Antibody Fv variants against a PilZ domain-containing protein

The target is a PilZ domain-containing protein: MIVEHFSNGDLNLHVCNISAHGFMVDDAHSLSRGDRVIIRLPVVGRIEAYVIWTRDERAGFQFERIIRLDDFVAIIDTLQPNPRLRRNR

The starting Fv, numbered sequentially along each chain: VH: QITLKESGPTLVKPTQTLTLTCTVSGFLLLIANIHWIRQPPGKALEWLGVIFVFSDTDYNAAFMSRLTITKDNSKNQVVLTMNNMDPVDTATYYCARSLGFEPQGDYWGQGTLVTVSS VL: DIQMTQSPSSLSASVGDRVTITCKASQDIDKWLAWYQQKPGKAPKLLIYDASTLHTGVPDRFSGSGYGTDFTFTISSLQPEDIATYFCQQLRSKTNTFGQGTKLEIK

Nothing here rests on binding measurements; every structure and outcome is predicted.

Given VH D56W, the mutant is expected to roughly equal the starting design in binding the target. The substitution trades a small acid in CDR-H2 for a large aromatic ring. Neither version can be placed reliably on the target, so there are no contacts to compare, and the starting design remains the current lead.

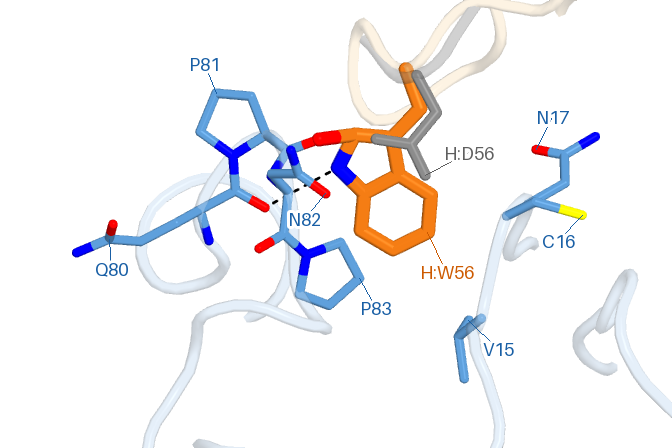
VH D56W, with the old side chain in gray, the new one in orange, and target residues including Cys16, Asn17 and Gln80 in blue. Each close-up shows one of several predicted models, with close polar atoms joined by dashes; only those that persist from model to model count as bonds in the text.

Where VH G100Y is made, predicted affinity slips. Tyrosine adds bulk to CDR-H3 and restricts a backbone that glycine leaves flexible. Either could be the cost, but the binding mode is too uncertain to tell. Glycine stays.

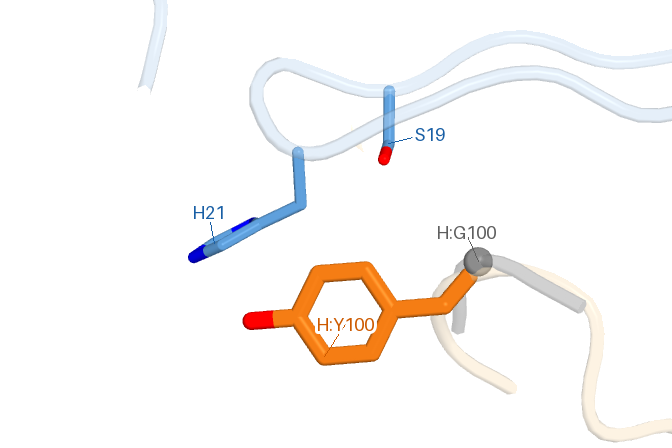
VH G100Y with target Ser19 and His21.

With VH N33H, the modelled complex seems more loosely bound than that of the current lead. A compact amide in CDR-H1 becomes a larger imidazole ring. No dependable contacts are available to explain the decline, and the substitution is dropped.

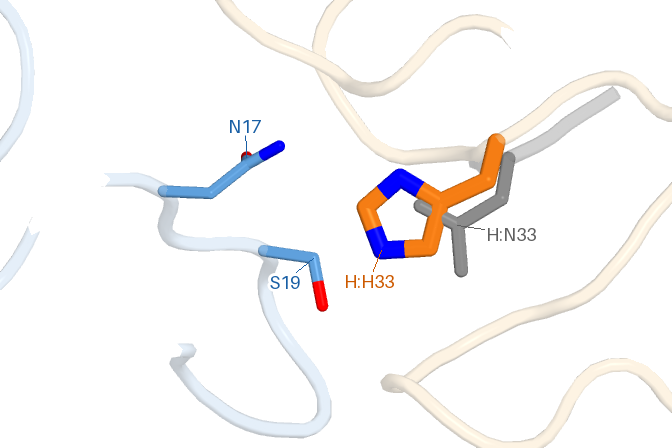
VH N33H with target Asn17 and Ser19, the old binder overlaid on the new pose.

VH F101W + VL W32Q yields a binder predicted to grip the target about as firmly as the current lead. The pair enlarges an aromatic side chain in CDR-H3 and removes one from CDR-L1. Placement on the target is still unresolved, and the two effects cannot be separated. Neither substitution is kept.

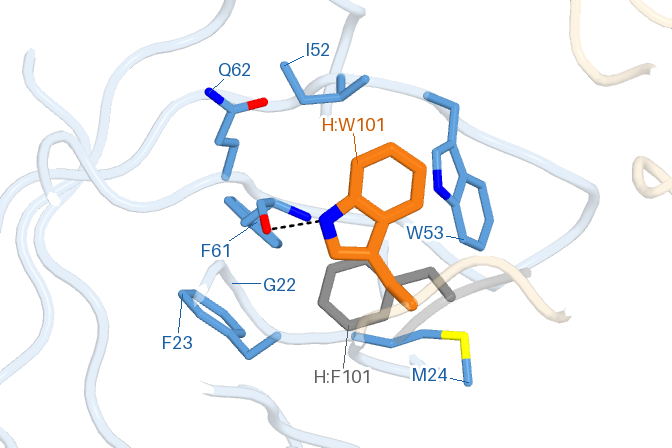
VH F101W with target residues including Phe23, Met24, Trp53 and Phe61.

The call for VH L28F is that predicted binding is down. This CDR-H1 position stays hydrophobic but exchanges a branched side chain for a flat ring. The structures are too uncertain to show why that hurts, and leucine is retained.

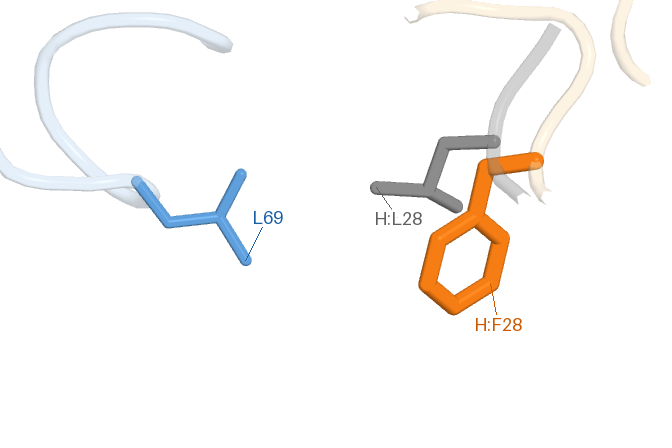
VH L28F with target Leu69.

The VH V53W mutant is predicted to be a weaker binder than the current lead. Tryptophan is far larger than the CDR-H2 valine it replaces, so crowding is plausible, though no trustworthy pose confirms it. The starting design still leads.

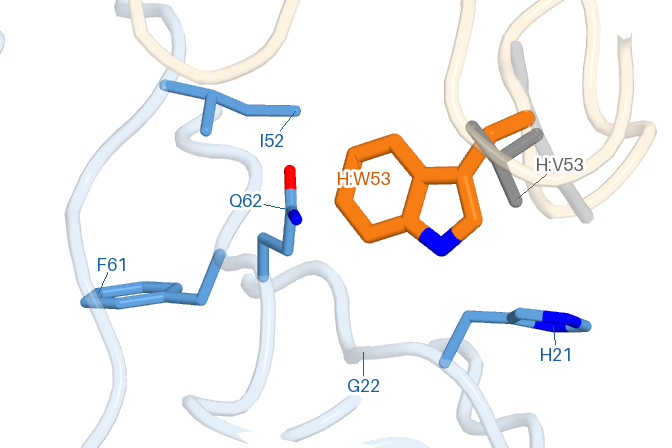
VH V53W with target residues including His21, Ile52 and Phe61, the old binder overlaid on the new pose.

Given VH F54L, the mutant is expected to far surpass the current lead in binding the target. The Fv now takes up a well-defined position, with VH Leu54 in CDR-H2 resting against target Ile18, on a strand, and target Leu79, on a helix. The phenylalanine has no reliable contacts for comparison, but a reasonable inference is that leucine fits between these aliphatic side chains where a rigid ring cannot. This mutant becomes the current lead.

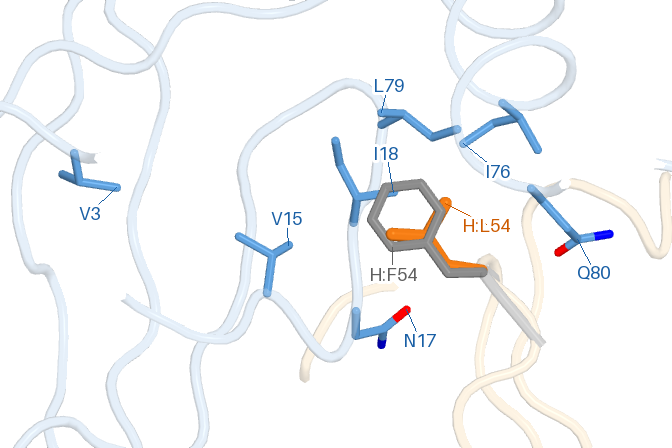
VH F54L with target residues including Ile18, Ile76, Leu79 and Gln80.

Where VH F52T is made, computed affinity is essentially preserved. In CDR-H2, VH Phe52 lies against target Asn17 and Met24. Threonine keeps the first contact, gives up the second and hydrogen-bonds to the backbone of target Cys16. Nearby, VH Leu54 gains contact with target Val15, Cys16 and Asn17, while the VH Val53 backbone loses its hydrogen bond to target Asn17. Gains and losses appear to cancel, and phenylalanine stays.

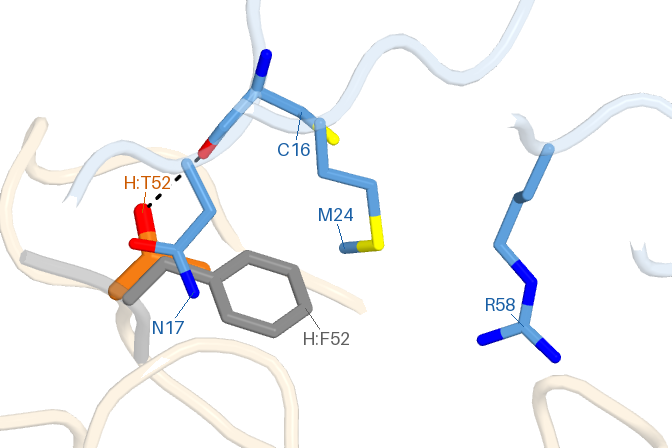
VH F52T with target Cys16, Asn17, Met24 and Arg58.

With VH V53S, the modelled complex seems much more loosely bound. In the current lead, this valine nestles against target Ile18 and Ile76 while its backbone hydrogen-bonds to target Asn17. With serine, the Fv no longer has a dependable pose at all. A small hydroxyl side chain probably cannot cover those isoleucines. Together with the earlier tryptophan result, obtained in a poorly defined complex, this suggests a need for a hydrophobic residue of modest size. Valine is retained.

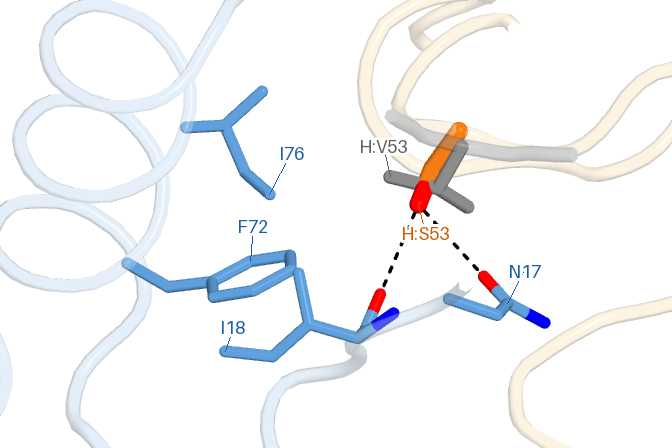
VH V53S with target Asn17, Ile18, Phe72 and Ile76.

VH D58S yields a binder expected to hold the target about as firmly as the current lead. The CDR-H2 aspartate forms a salt bridge with target Arg58, and serine replaces it with a hydrogen bond. A close approach between the positive charges of VL Lys94 and that arginine also disappears, which may offset the lost bridge. The substitution is not carried forward.

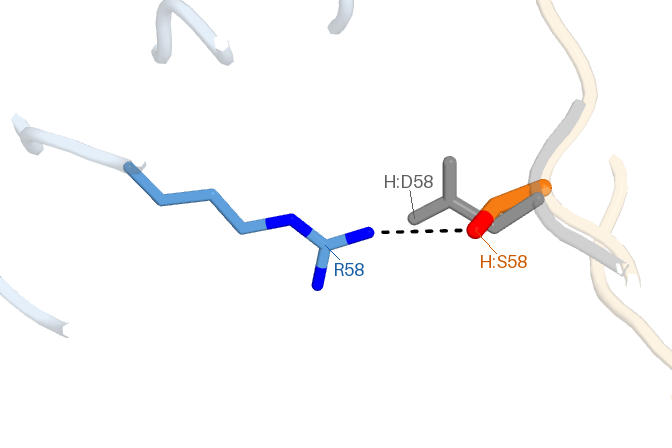
VH D58S with target Arg58.

For VH F101L, the prediction is that binding is up. The CDR-H3 phenylalanine lies across target Asn17, Gly22, Phe23, Met24 and Trp53, all on strands. Leucine keeps target Asn17 and Phe23, picks up Ile18 and no longer reaches Trp53. Since the smaller residue does better, fit against this surface probably matters more than the area covered. The mutant becomes the current lead.

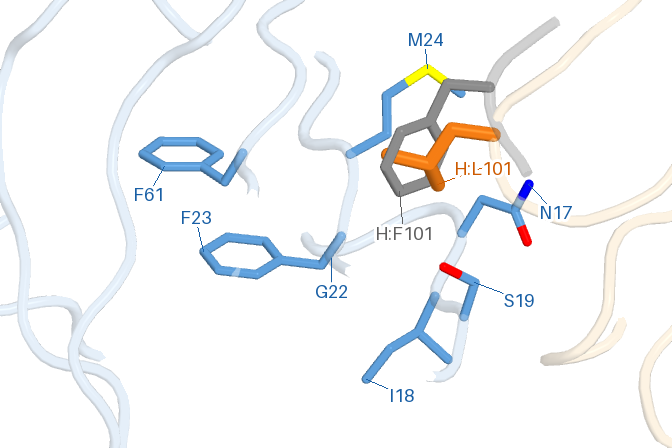
VH F101L with target residues including Asn17, Ile18, Phe23 and Met24.

The VH L30K + VL R92Y mutant is predicted to be a stronger binder than the current lead. In CDR-H1, leucine touches target Val73 and Ile76, whereas lysine forms a salt bridge with target Asp77 on the same helix. In CDR-L3, arginine bridges to target Asp56 but also lies against the positively charged target Arg55. Tyrosine gives up that bridge, rests against both residues and hydrogen-bonds to the backbone of target Asp56. Elsewhere, a hydrogen bond from the VH Val53 backbone to target Gln80 is lost. The gain could come from the new charge pair, the neutral ring beside an arginine, or both, as neither substitution is tested alone. Both pass into the current lead.

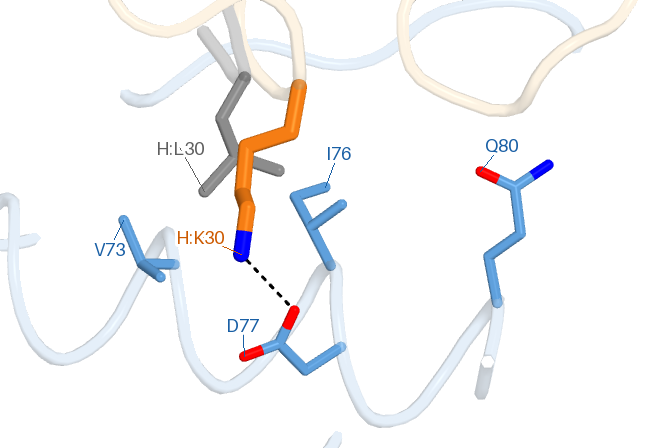
VH L30K with target Val73, Ile76, Asp77 and Gln80.

Given VH D56E + VL Y92F, the mutant is expected to roughly match the current lead in binding. Glutamate reproduces the aspartate's hydrogen bond to target His14 and its contact with target Cys16. Phenylalanine still lies against target Arg55 and Asp56 but loses the hydrogen bond to the latter's backbone. The tyrosine hydroxyl therefore looks dispensable, unless the glutamate masks its loss. Neither substitution is adopted.

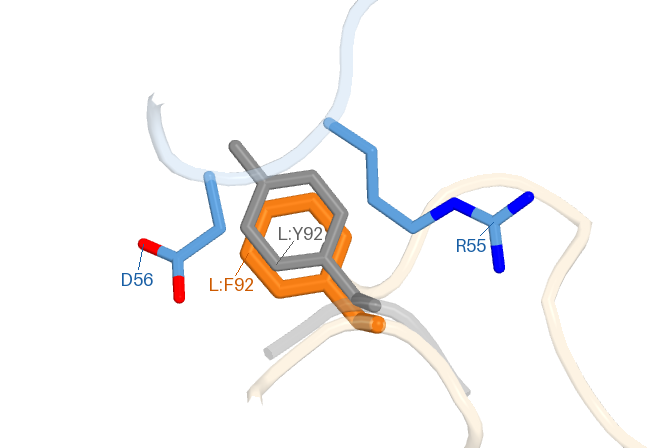
VL Y92F with target Arg55 and Asp56.

Where VH S55H is made, predicted affinity holds about level. Histidine takes over the hydrogen bond from this CDR-H2 serine to target Gln80, a loop residue, so there seems to be room for a larger side chain. VH Leu101 loses touch with target Ile18 and Gly22 at no evident cost. Serine stays.

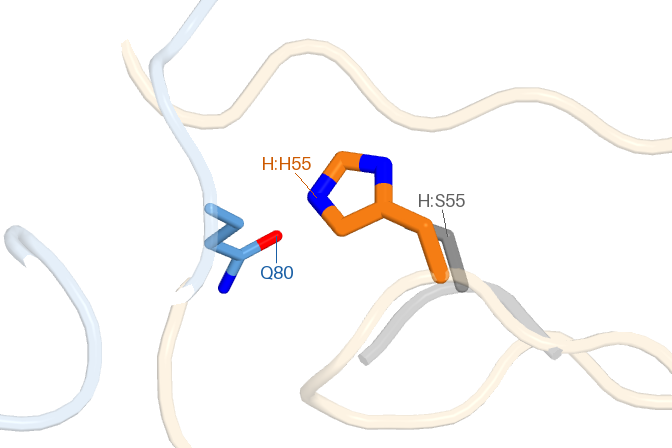
VH S55H with target Gln80.

With VH S55L, the modelled complex seems about as tightly bound as that of the current lead. Leucine cannot make serine's hydrogen bond and leans against target Gln80 instead, while VH Lys30 gains contact with target Ile76. Either the hydrogen bond is worth little or the new packing makes up for it. The current lead is unchanged.

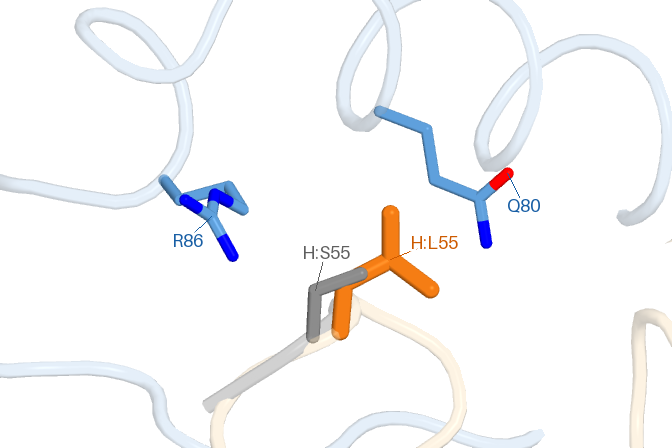
VH S55L with target Gln80 and Arg86.

VH S55E yields a binder computed to grip the target about as firmly as the current lead. Glutamate loses the hydrogen bond to target Gln80 and only grazes target Pro83. With small, aromatic, aliphatic and acidic residues all faring alike, this side chain probably contributes little. Serine is again kept.

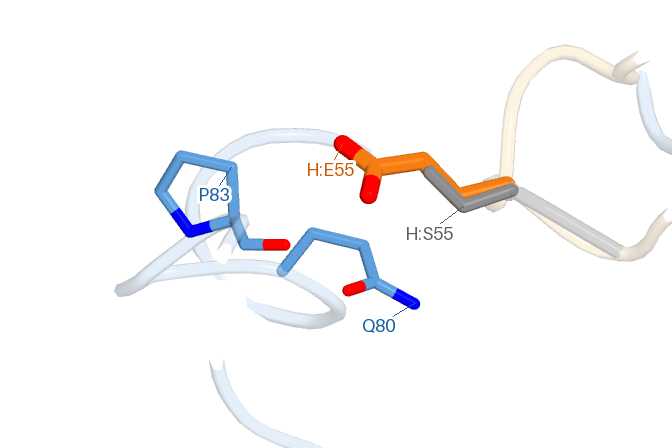
VH S55E with target Gln80 and Pro83.

The call for VH I31L is that predicted binding is flat. The CDR-H1 isoleucine sits against target Phe72, and leucine reaches both that ring and its helical neighbour Val73. Meanwhile, VH Asp58 comes near the like-charged target Asp26, and the VH Val53 backbone loses its hydrogen bond to target Asn17. These shifts may cancel the added packing, and isoleucine stays.

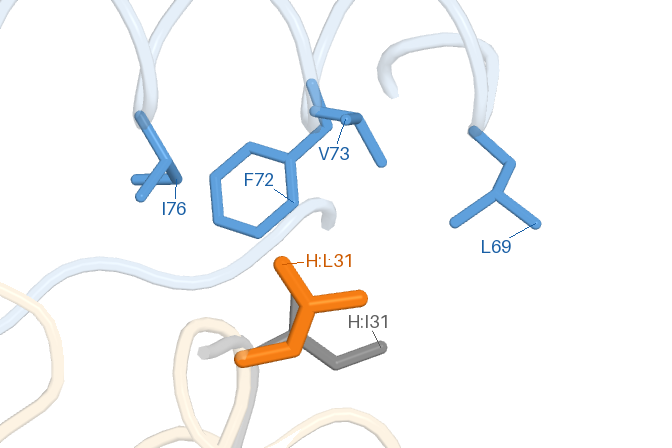
VH I31L with target Leu69, Phe72, Val73 and Ile76.

The best design overall carries VH L30K + VH F54L + VH F101L + VL R92Y. It has a confidently modelled interface and is predicted to bind far better than the starting Fv.

Its sequence is: VH: QITLKESGPTLVKPTQTLTLTCTVSGFLLKIANIHWIRQPPGKALEWLGVIFVLSDTDYNAAFMSRLTITKDNSKNQVVLTMNNMDPVDTATYYCARSLGLEPQGDYWGQGTLVTVSS VL: DIQMTQSPSSLSASVGDRVTITCKASQDIDKWLAWYQQKPGKAPKLLIYDASTLHTGVPDRFSGSGYGTDFTFTISSLQPEDIATYFCQQLYSKTNTFGQGTKLEIK

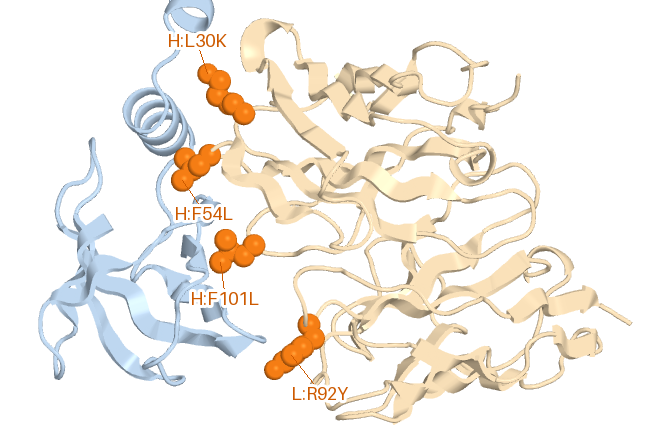
The whole final complex, with the target in pale blue, the binder in pale orange, and the side chains that differ from the start as orange spheres.

Above all, the predictions favor compact aliphatic side chains around target Ile18 and the adjoining helix. VH Val53 meets target Ile76, VH Leu54 meets target Ile18 and Leu79, and in the final model VH Leu101 covers target Asn17, Ile18 and Gly22 through Met24. Larger aromatic residues fare worse at each of these positions, and serine at VH 53 is especially damaging.

They also favor keeping the partners of target Asn17, which hydrogen-bonds to VH Asn33 and to the backbones of VH Val53 and VH Gly100. That arrangement may explain why histidine at VH 33 and tyrosine at VH 100 are best avoided, although both results come from uncertain poses.

Around this core, the favored combination is lysine at VH 30, facing target Asp77, with an aromatic ring at VL 92 against target Arg55 and Asp56. VL Trp32 lies against target Trp53 and Arg55, and VL Asp30 pairs with target Arg33, but no mutant isolates the value of either. VH positions 31, 52, 55, 56 and 58 accept the substitutions tried with little predicted change, so they offer the most freedom, provided the aliphatic core and the hydrogen bonds to target Asn17 are respected.